Side-chain swaps in a minibinder against a plasmid replication protein

The target is a plasmid replication protein from Methanobrevibacter sp.

Target sequence: MEVLYHMAEKKANKAVSRTRNYATIVYPESAPENWCDILSGFHIPAFISPLHDQDRNPDGESKKPHYHVLLSWEGPKTLDQAKEVTAKFGGVGCEAVNSLRGYARYLCHLDNPEKYQYNPEDVMTICGADYHTAIGLPTDKYKIVREMILWCKENQVDSYAELLEYSSECRPDWFRALCDSCTVVMKEYLKSVTWTENRRVREERGL

Starting binder sequence: QEYPDSVLISFEDLLLFIGFVEDNGNNGDFTDDEKYAIIDAWRENGGSIKAVLDKAAEYDSSAYDVYEEFIQ

Predicted structure:
Amino acid sequence: MEVLYHMAEKKANKAVSRTRNYATIVYPESAPENWCDILSGFHIPAFISPLHDQDRNPDGESKKPHYHVLLSWEGPKTLDQAKEVTAKFGGVGCEAVNSLRGYARYLCHLDNPEKYQYNPEDVMTICGADYHTAIGLPTDKYKIVREMILWCKENQVDSYAELLEYSSECRPDWFRALCDSCTVVMKEYLKSVTWTENRRVREERGL
Amino acid sequence: QEYPDSVLISFEDLLLFIGFVEDNGNNGDFTDDEKYAIIDAWRENGGSIKAVLDKAAEYDSSAYDVYEEFIQ
Repeated sequence: MEVLYHMAEKKANKAVSRTRNYATIVYPESAPENWCDILSGFHIPAFISPLHDQDRNPDGESKKPHYHVLLSWEGPKTLDQAKEVTAKFGGVGCEAVNSLRGYARYLCHLDNPEKYQYNPEDVMTICGADYHTAIGLPTDKYKIVREMILWCKENQVDSYAELLEYSSECRPDWFRALCDSCTVVMKEYLKSVTWTENRRVREERGL
Repeated sequence: QEYPDSVLISFEDLLLFIGFVEDNGNNGDFTDDEKYAIIDAWRENGGSIKAVLDKAAEYDSSAYDVYEEFIQ
């Protein structure tokens, strides 16, 4: 985790000073007794790993018991803003997370079979965080948006309402995407088609 | 890795790229406001991929790496 996380941080460079996800480590031996309550009081979605008390150093010695804590804000924060929070509950270090899914899976070593495997059911969640969603497969937004765009082209559809009505009747997966995750993208696509068609008609008429 | 302002992305590919980052990036879904901000960066900068990536990277630092995968 630490080596991979630091290597990824170096590679990604520091072009982005704000992100939604930050990680810290809490050592129960030195943290405030009520550190979980302090964390919960910020009302930030967060994940707390199982107690990592089975981890080994490369030399075979036990690592000091610790929790990995993943904070997942709804909007971007600077590193300094995140540090203010992690310091209050006794977090040691504070790093921007390069991969939410990757770090969420690391809380239990799900992608590290050589390490001790912690039980995902032991992850504690704060303020509505959903661990099973965080570690799941990414959605297929690229594929479904591409399918809808191709269908609109083939059927000369330039209306969001027409796409939505078709989807509700014939493609429940598209309908869900249009209502939940692809609304902006598809509305903007169809606006662009309408504008292009109006321009082509004007050019053909010499206007 | 760095793109001059003269390298452009089509609007259709921009919209596909937004979904591609949500699928393959580090921070999950963009909010609606973040999507509009990325689209506006495209509009305001003549379709510049650099402007798109700089804006997207504010929300997901993997945006540049994901774009390299997108164009392969």

Every structure and effect described here is a prediction, and none rests on a binding measurement.

Design 1. The binder takes two swaps, E to V at position 12 and E to W at position 58. E12, in helix 1, lies against target I149 and forms a salt bridge with K153, while E58, in helix 3, only grazes target R18 and P76. By the model, this design is less likely to bind. V12 meets target Y189 instead, and W58 finds no steady partner. The lost charge pair may be responsible, though neither swap is tested alone.

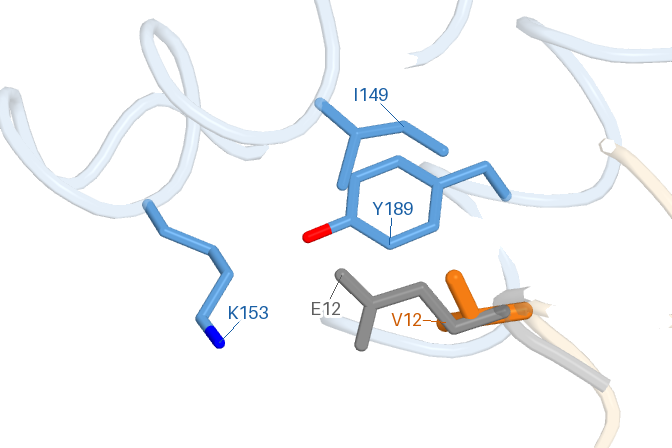
E to V at position 12 near target I149, K153 and Y189, with the old side chain gray, the new one orange and target residues blue. Only one of the repeated predictions is pictured each time, with dashes for its possible hydrogen bonds; the text counts only contacts that most of the models share.

Design 2. The starting binder, still the parent sequence, receives E to F at position 22, D to S at position 23 and E to P at position 58. E22 rests on target K141, and D23, though near the like-charged D140, hydrogen-bonds to the target backbone at K141 and Y142. E58 is peripheral. Binding becomes far less likely, and the model cannot place the binder reliably. Serine may be too short for those bonds, or proline may disrupt helix 3.

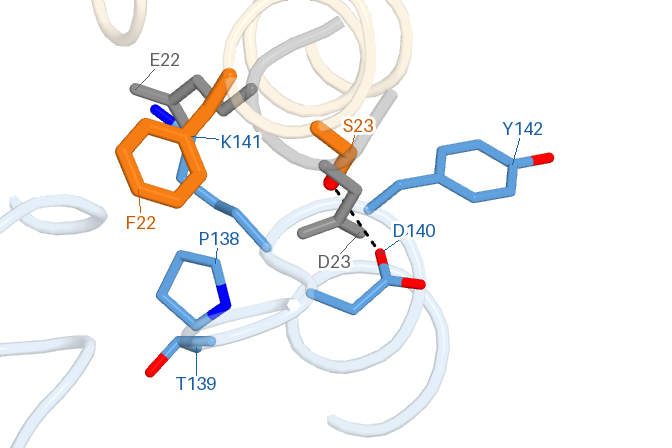
E to F at position 22 and D to S at position 23, beside target residues P138 to Y142.

Design 3. The swap is D to L at loop position 29, where aspartate pairs with target K141 and bonds through its backbone to target R20. The model rates binding less likely. Leucine keeps the backbone bond but cannot form the salt bridge. The binder shifts, gaining contacts with target V185 and T19 but losing the links from its N27 and E34 to R20. The negative charge probably holds this loop in position.

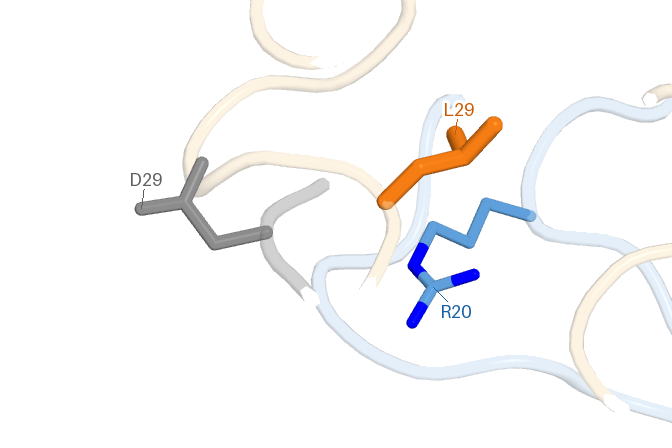
D to L at position 29 near target R20, with the old binder overlaid on the new pose.

Design 4. This design combines E to Q at position 12, F to L at position 20 and F to Q at position 30. E12 pairs with target K153, F20 lies against target Y142, and F30 brushes target R20. It is much less likely to bind, by the model. Q12 offers K153 only a hydrogen bond, L20 still meets Y142, and the binder shifts. Weaker charge pairing and the loss of two aromatic rings could each contribute.

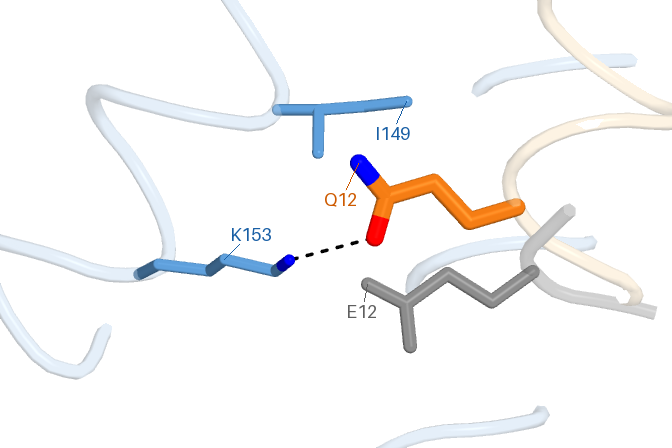
E to Q at position 12, with target I149 and K153.

Design 5. The swaps are N to R at loop position 27 and K to L at position 35 in helix 2. N27 hydrogen-bonds to target T19 and R20, while K35 bonds to the backbone of target S181 and leans on V184. The predicted chance of binding drops sharply, and no dependable pose emerges. Leucine cannot supply the lysine's hydrogen bond, and arginine may be unwelcome beside R20.

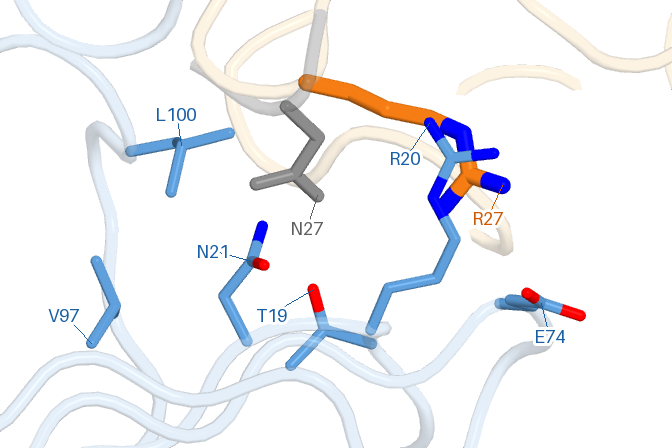
N to R at position 27, overlaid on the earlier pose near target T19, R20 and N21.

Design 6. Here the swaps are F to T at position 11, R to K at position 43 and S to V at position 61. F11 covers target E188 and S192, R43 forms a salt bridge with E188, and S61 skims target V16. The model finds binding far less likely. K43 keeps the salt bridge and V61 stays marginal, but T11 hardly reaches S192, and binder Y36 loses E188. Thinner packing around E188 is a plausible cause.

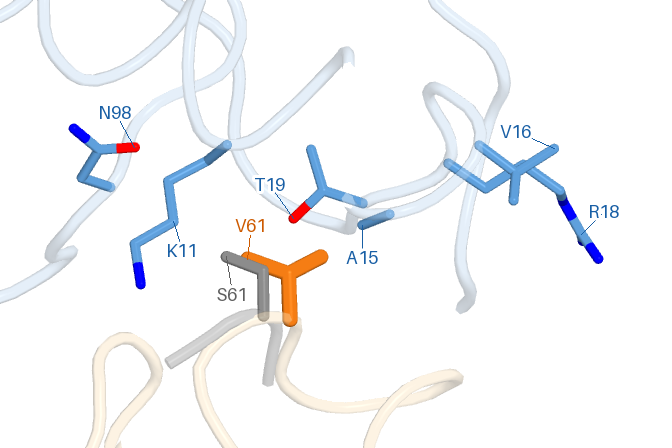
S to V at position 61, near target V16, R18 and T19.

Design 7. Helix 1 receives L to F at position 15, I to A at position 18 and F to H at position 20. L15 nestles against target V185 and Y189, I18 grazes V185, and F20 meets Y142. This design is much less likely to bind, and the model settles on no trustworthy arrangement. Crowding at 15 or a loss of hydrophobic surface at 18 and 20 could be to blame.

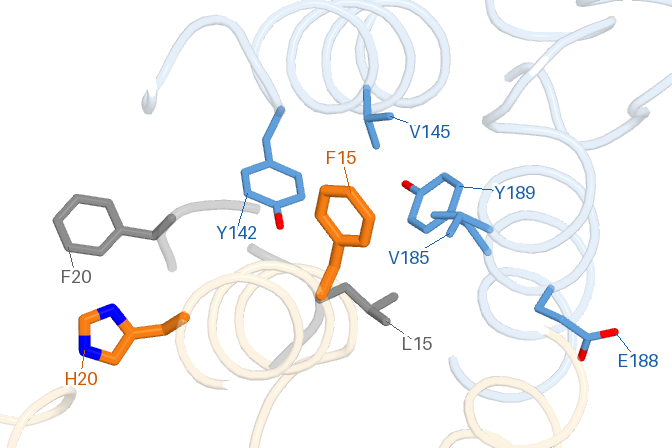
L to F at position 15 and F to H at position 20, with target Y142, V185 and Y189.

Design 8. The swap is F to W at position 20, whose ring rests against target Y142. By the model, the design is more likely to bind, and it becomes the parent sequence. W20 has the same partner, so the contacts alone do not explain the gain, although a broader ring may cover the tyrosine better.

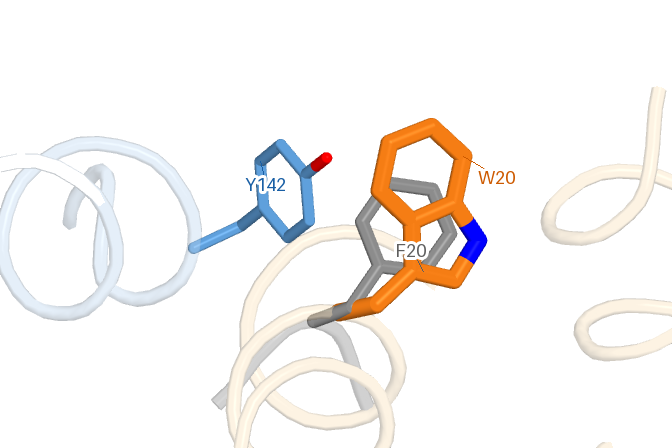
F to W at position 20, beside target Y142.

Design 9. The swaps are F to A at position 11, N to G at position 27 and R to K at position 43. F11 and R43 both engage target E188, and N27 hydrogen-bonds to target T19, R20 and N21. Binding is far less likely in the model, which yields no reliable complex. Glycine removes side-chain bonds and may loosen the loop, while alanine gives up packing.

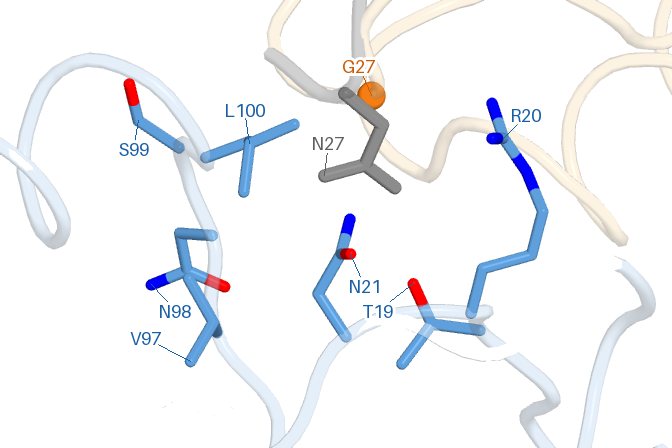
N to G at position 27, overlaid on the earlier pose near target T19, R20 and N21.

Design 10. This design pairs G to T at position 19 with R to K at position 43. G19, in helix 1, scarcely reaches target K141 and Y142, and R43 pairs with target E188. The model judges it more likely to bind, and both swaps enter the parent sequence. Binder T19 fits against target K141, V145 and V185, binder E22 gains a salt bridge to K141, and K43 retains the one to E188. Filling the gap left by glycine is the likelier explanation, though it is not tested separately.

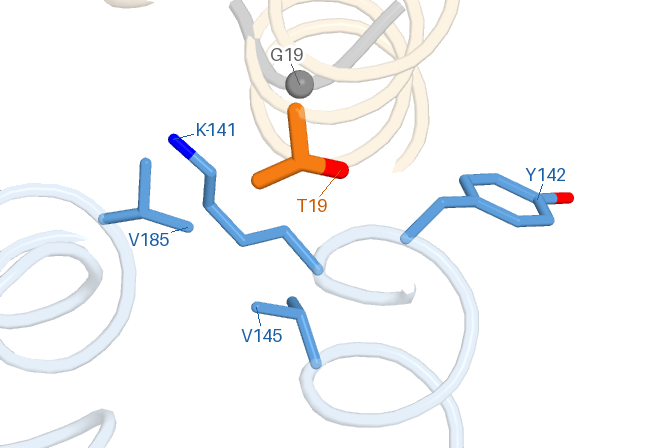
G to T at position 19, among target K141, Y142, V145 and V185.

Design 11. The only swap is F to A at position 11, where the ring lies over target E188 and S192. The design is less likely to bind, by the model. A11 makes only a faint contact with S192, suggesting that the ring's packing matters when nothing replaces it.

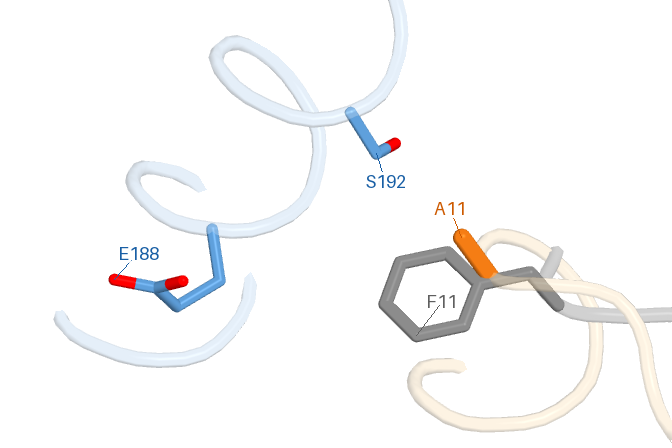
F to A at position 11, with target E188 and S192.

Design 12. The swap is L to Y at position 8, a loop residue with no lasting target contact. The model finds the design about as likely to bind as the parent sequence, which is kept. Tyrosine finds no steady partner either.

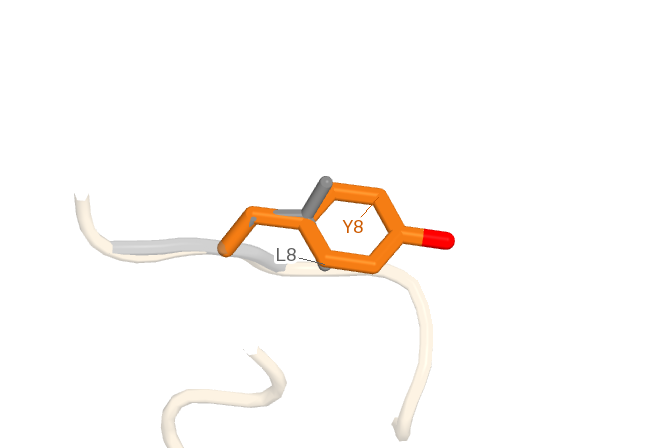
L to Y at position 8, with the old binder overlaid on the new pose and no target residue near enough to draw.

Design 13. The swaps are E to Y at position 12 and T to D at position 19. E12 pairs with target K153, and binder T19 sits against target K141, V145 and V185. Predicted binding becomes far less likely, with no credible pose. Tyrosine forfeits the salt bridge, and aspartate probably pays a penalty for placing charge against two valines.

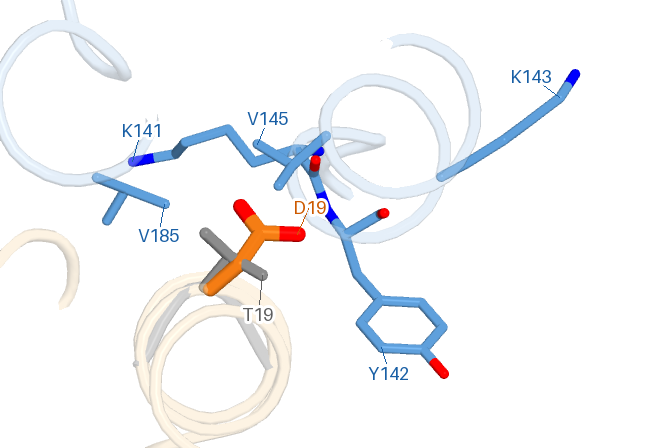
T to D at position 19, overlaid on the earlier pose near target K141, V145 and V185.

Design 14. This design joins L to Y at position 8, F to A at position 11 and W to Y at position 42. F11 covers target E188 and S192, whereas neither L8 nor W42, in helix 2, has a steady target contact. It is more likely to bind, by the model, and becomes the parent sequence. The target's C-terminal region now joins the interface: Y8 bonds through its backbone to R205, A11 meets W195 and N198, binder L14 meets W195, and Y42 lies against W195 and E197. Binder K43 gives up its salt bridge. Alanine at 11 is unfavorable alone and tyrosine at 8 neutral, so the gain seems to need the swap at 42 or the combination. Smaller side chains at 11 and 42 may make room for W195.

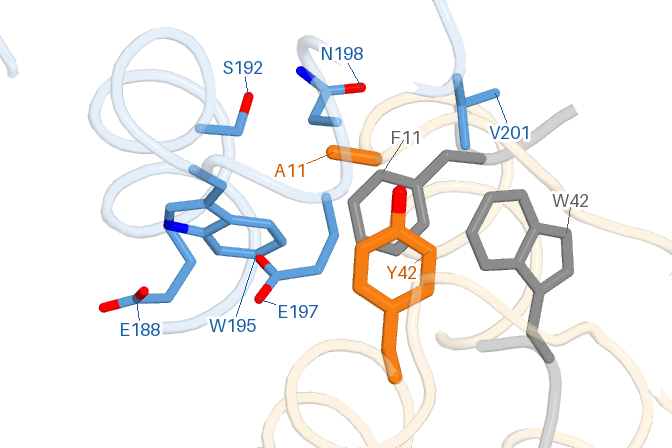
F to A at position 11 and W to Y at position 42, near target W195, E197 and N198.

Design 15. The swaps are L to E at position 16 and T to Y at loop position 31. L16 lies among target Y142, V145, R146 and I149, while T31 just brushes target R20 and E74. The model makes binding much less likely. Y31 gains packing and a hydrogen bond to the E74 backbone, but E16 loses V145 and R146. A charge in this largely hydrophobic patch probably outweighs the added contacts.

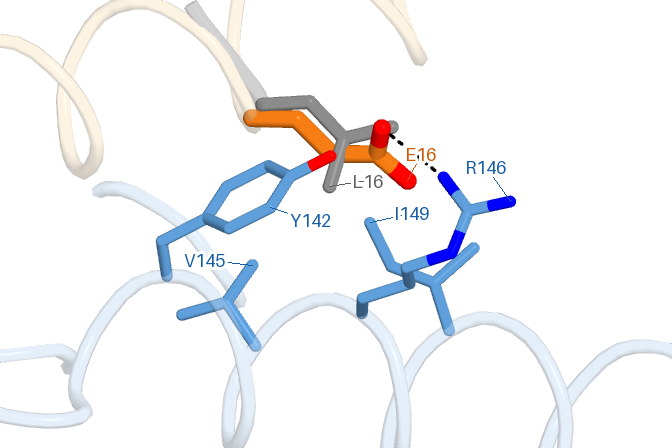
L to E at position 16, with target Y142, V145, R146 and I149.

Design 16. The swaps are L to I at position 14 and K to E at position 43. Both original residues touch target W195, and K43 also meets E197. By the model, the design is far less likely to bind. I14 loses the target, E43 sits near the like-charged target E188, and binder Y8 and A11 lose their links to R205 and N198. Charge repulsion and poorer packing may together release the target's C-terminal region.

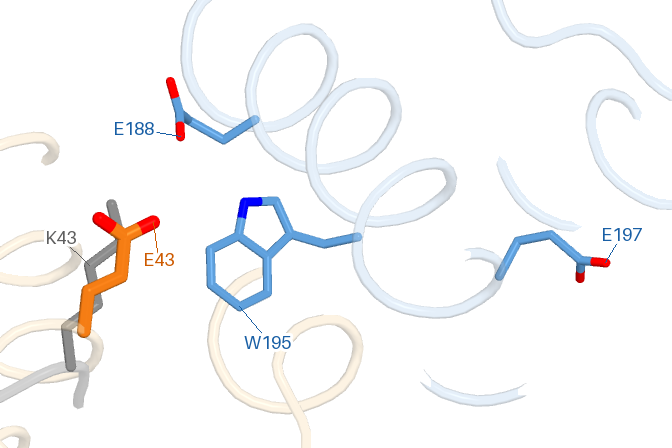
K to E at position 43, with target E188, W195 and E197.

Design 14 is the best overall, and is far more likely to bind than the starting binder, by the model. Its predicted interface is confident, and it carries Y8, A11, T19, W20, Y42 and K43.

Final binder sequence: QEYPDSVYISAEDLLLFITWVEDNGNNGDFTDDEKYAIIDAYKENGGSIKAVLDKAAEYDSSAYDVYEEFIQ

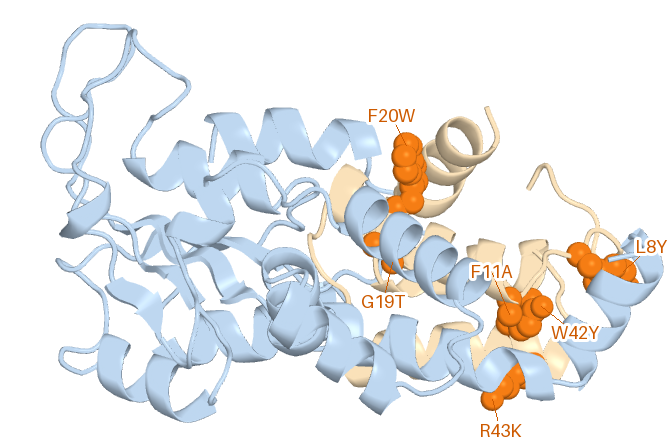
The final complex, with the target pale blue, the binder pale orange and side chains that differ from the start as orange spheres.

The predictions favor a largely hydrophobic face on binder helix 1, with leucines at 15 and 16 and threonine at 19 against target Y142, V145, I149, V185 and Y189, and tryptophan at 20 against Y142. Around it they favor complementary polar groups: binder E12 for target K153, E22 and D29 for K141, E34 for R20, and hydrogen bonds from D23, N27 and K35. Target W195 is best accommodated by binder A11, L14, Y42 and K43 together; without that arrangement, position 11 does better with phenylalanine. Apart from those at 11, 20 and 29, these preferences are inferred from contacts and combined swaps. On the same predicted evidence, avoid acidic side chains at 16, 19 and 43, and avoid giving up the charges at 12 and 29 or the hydrogen-bonding side chains at 23, 27 and 35.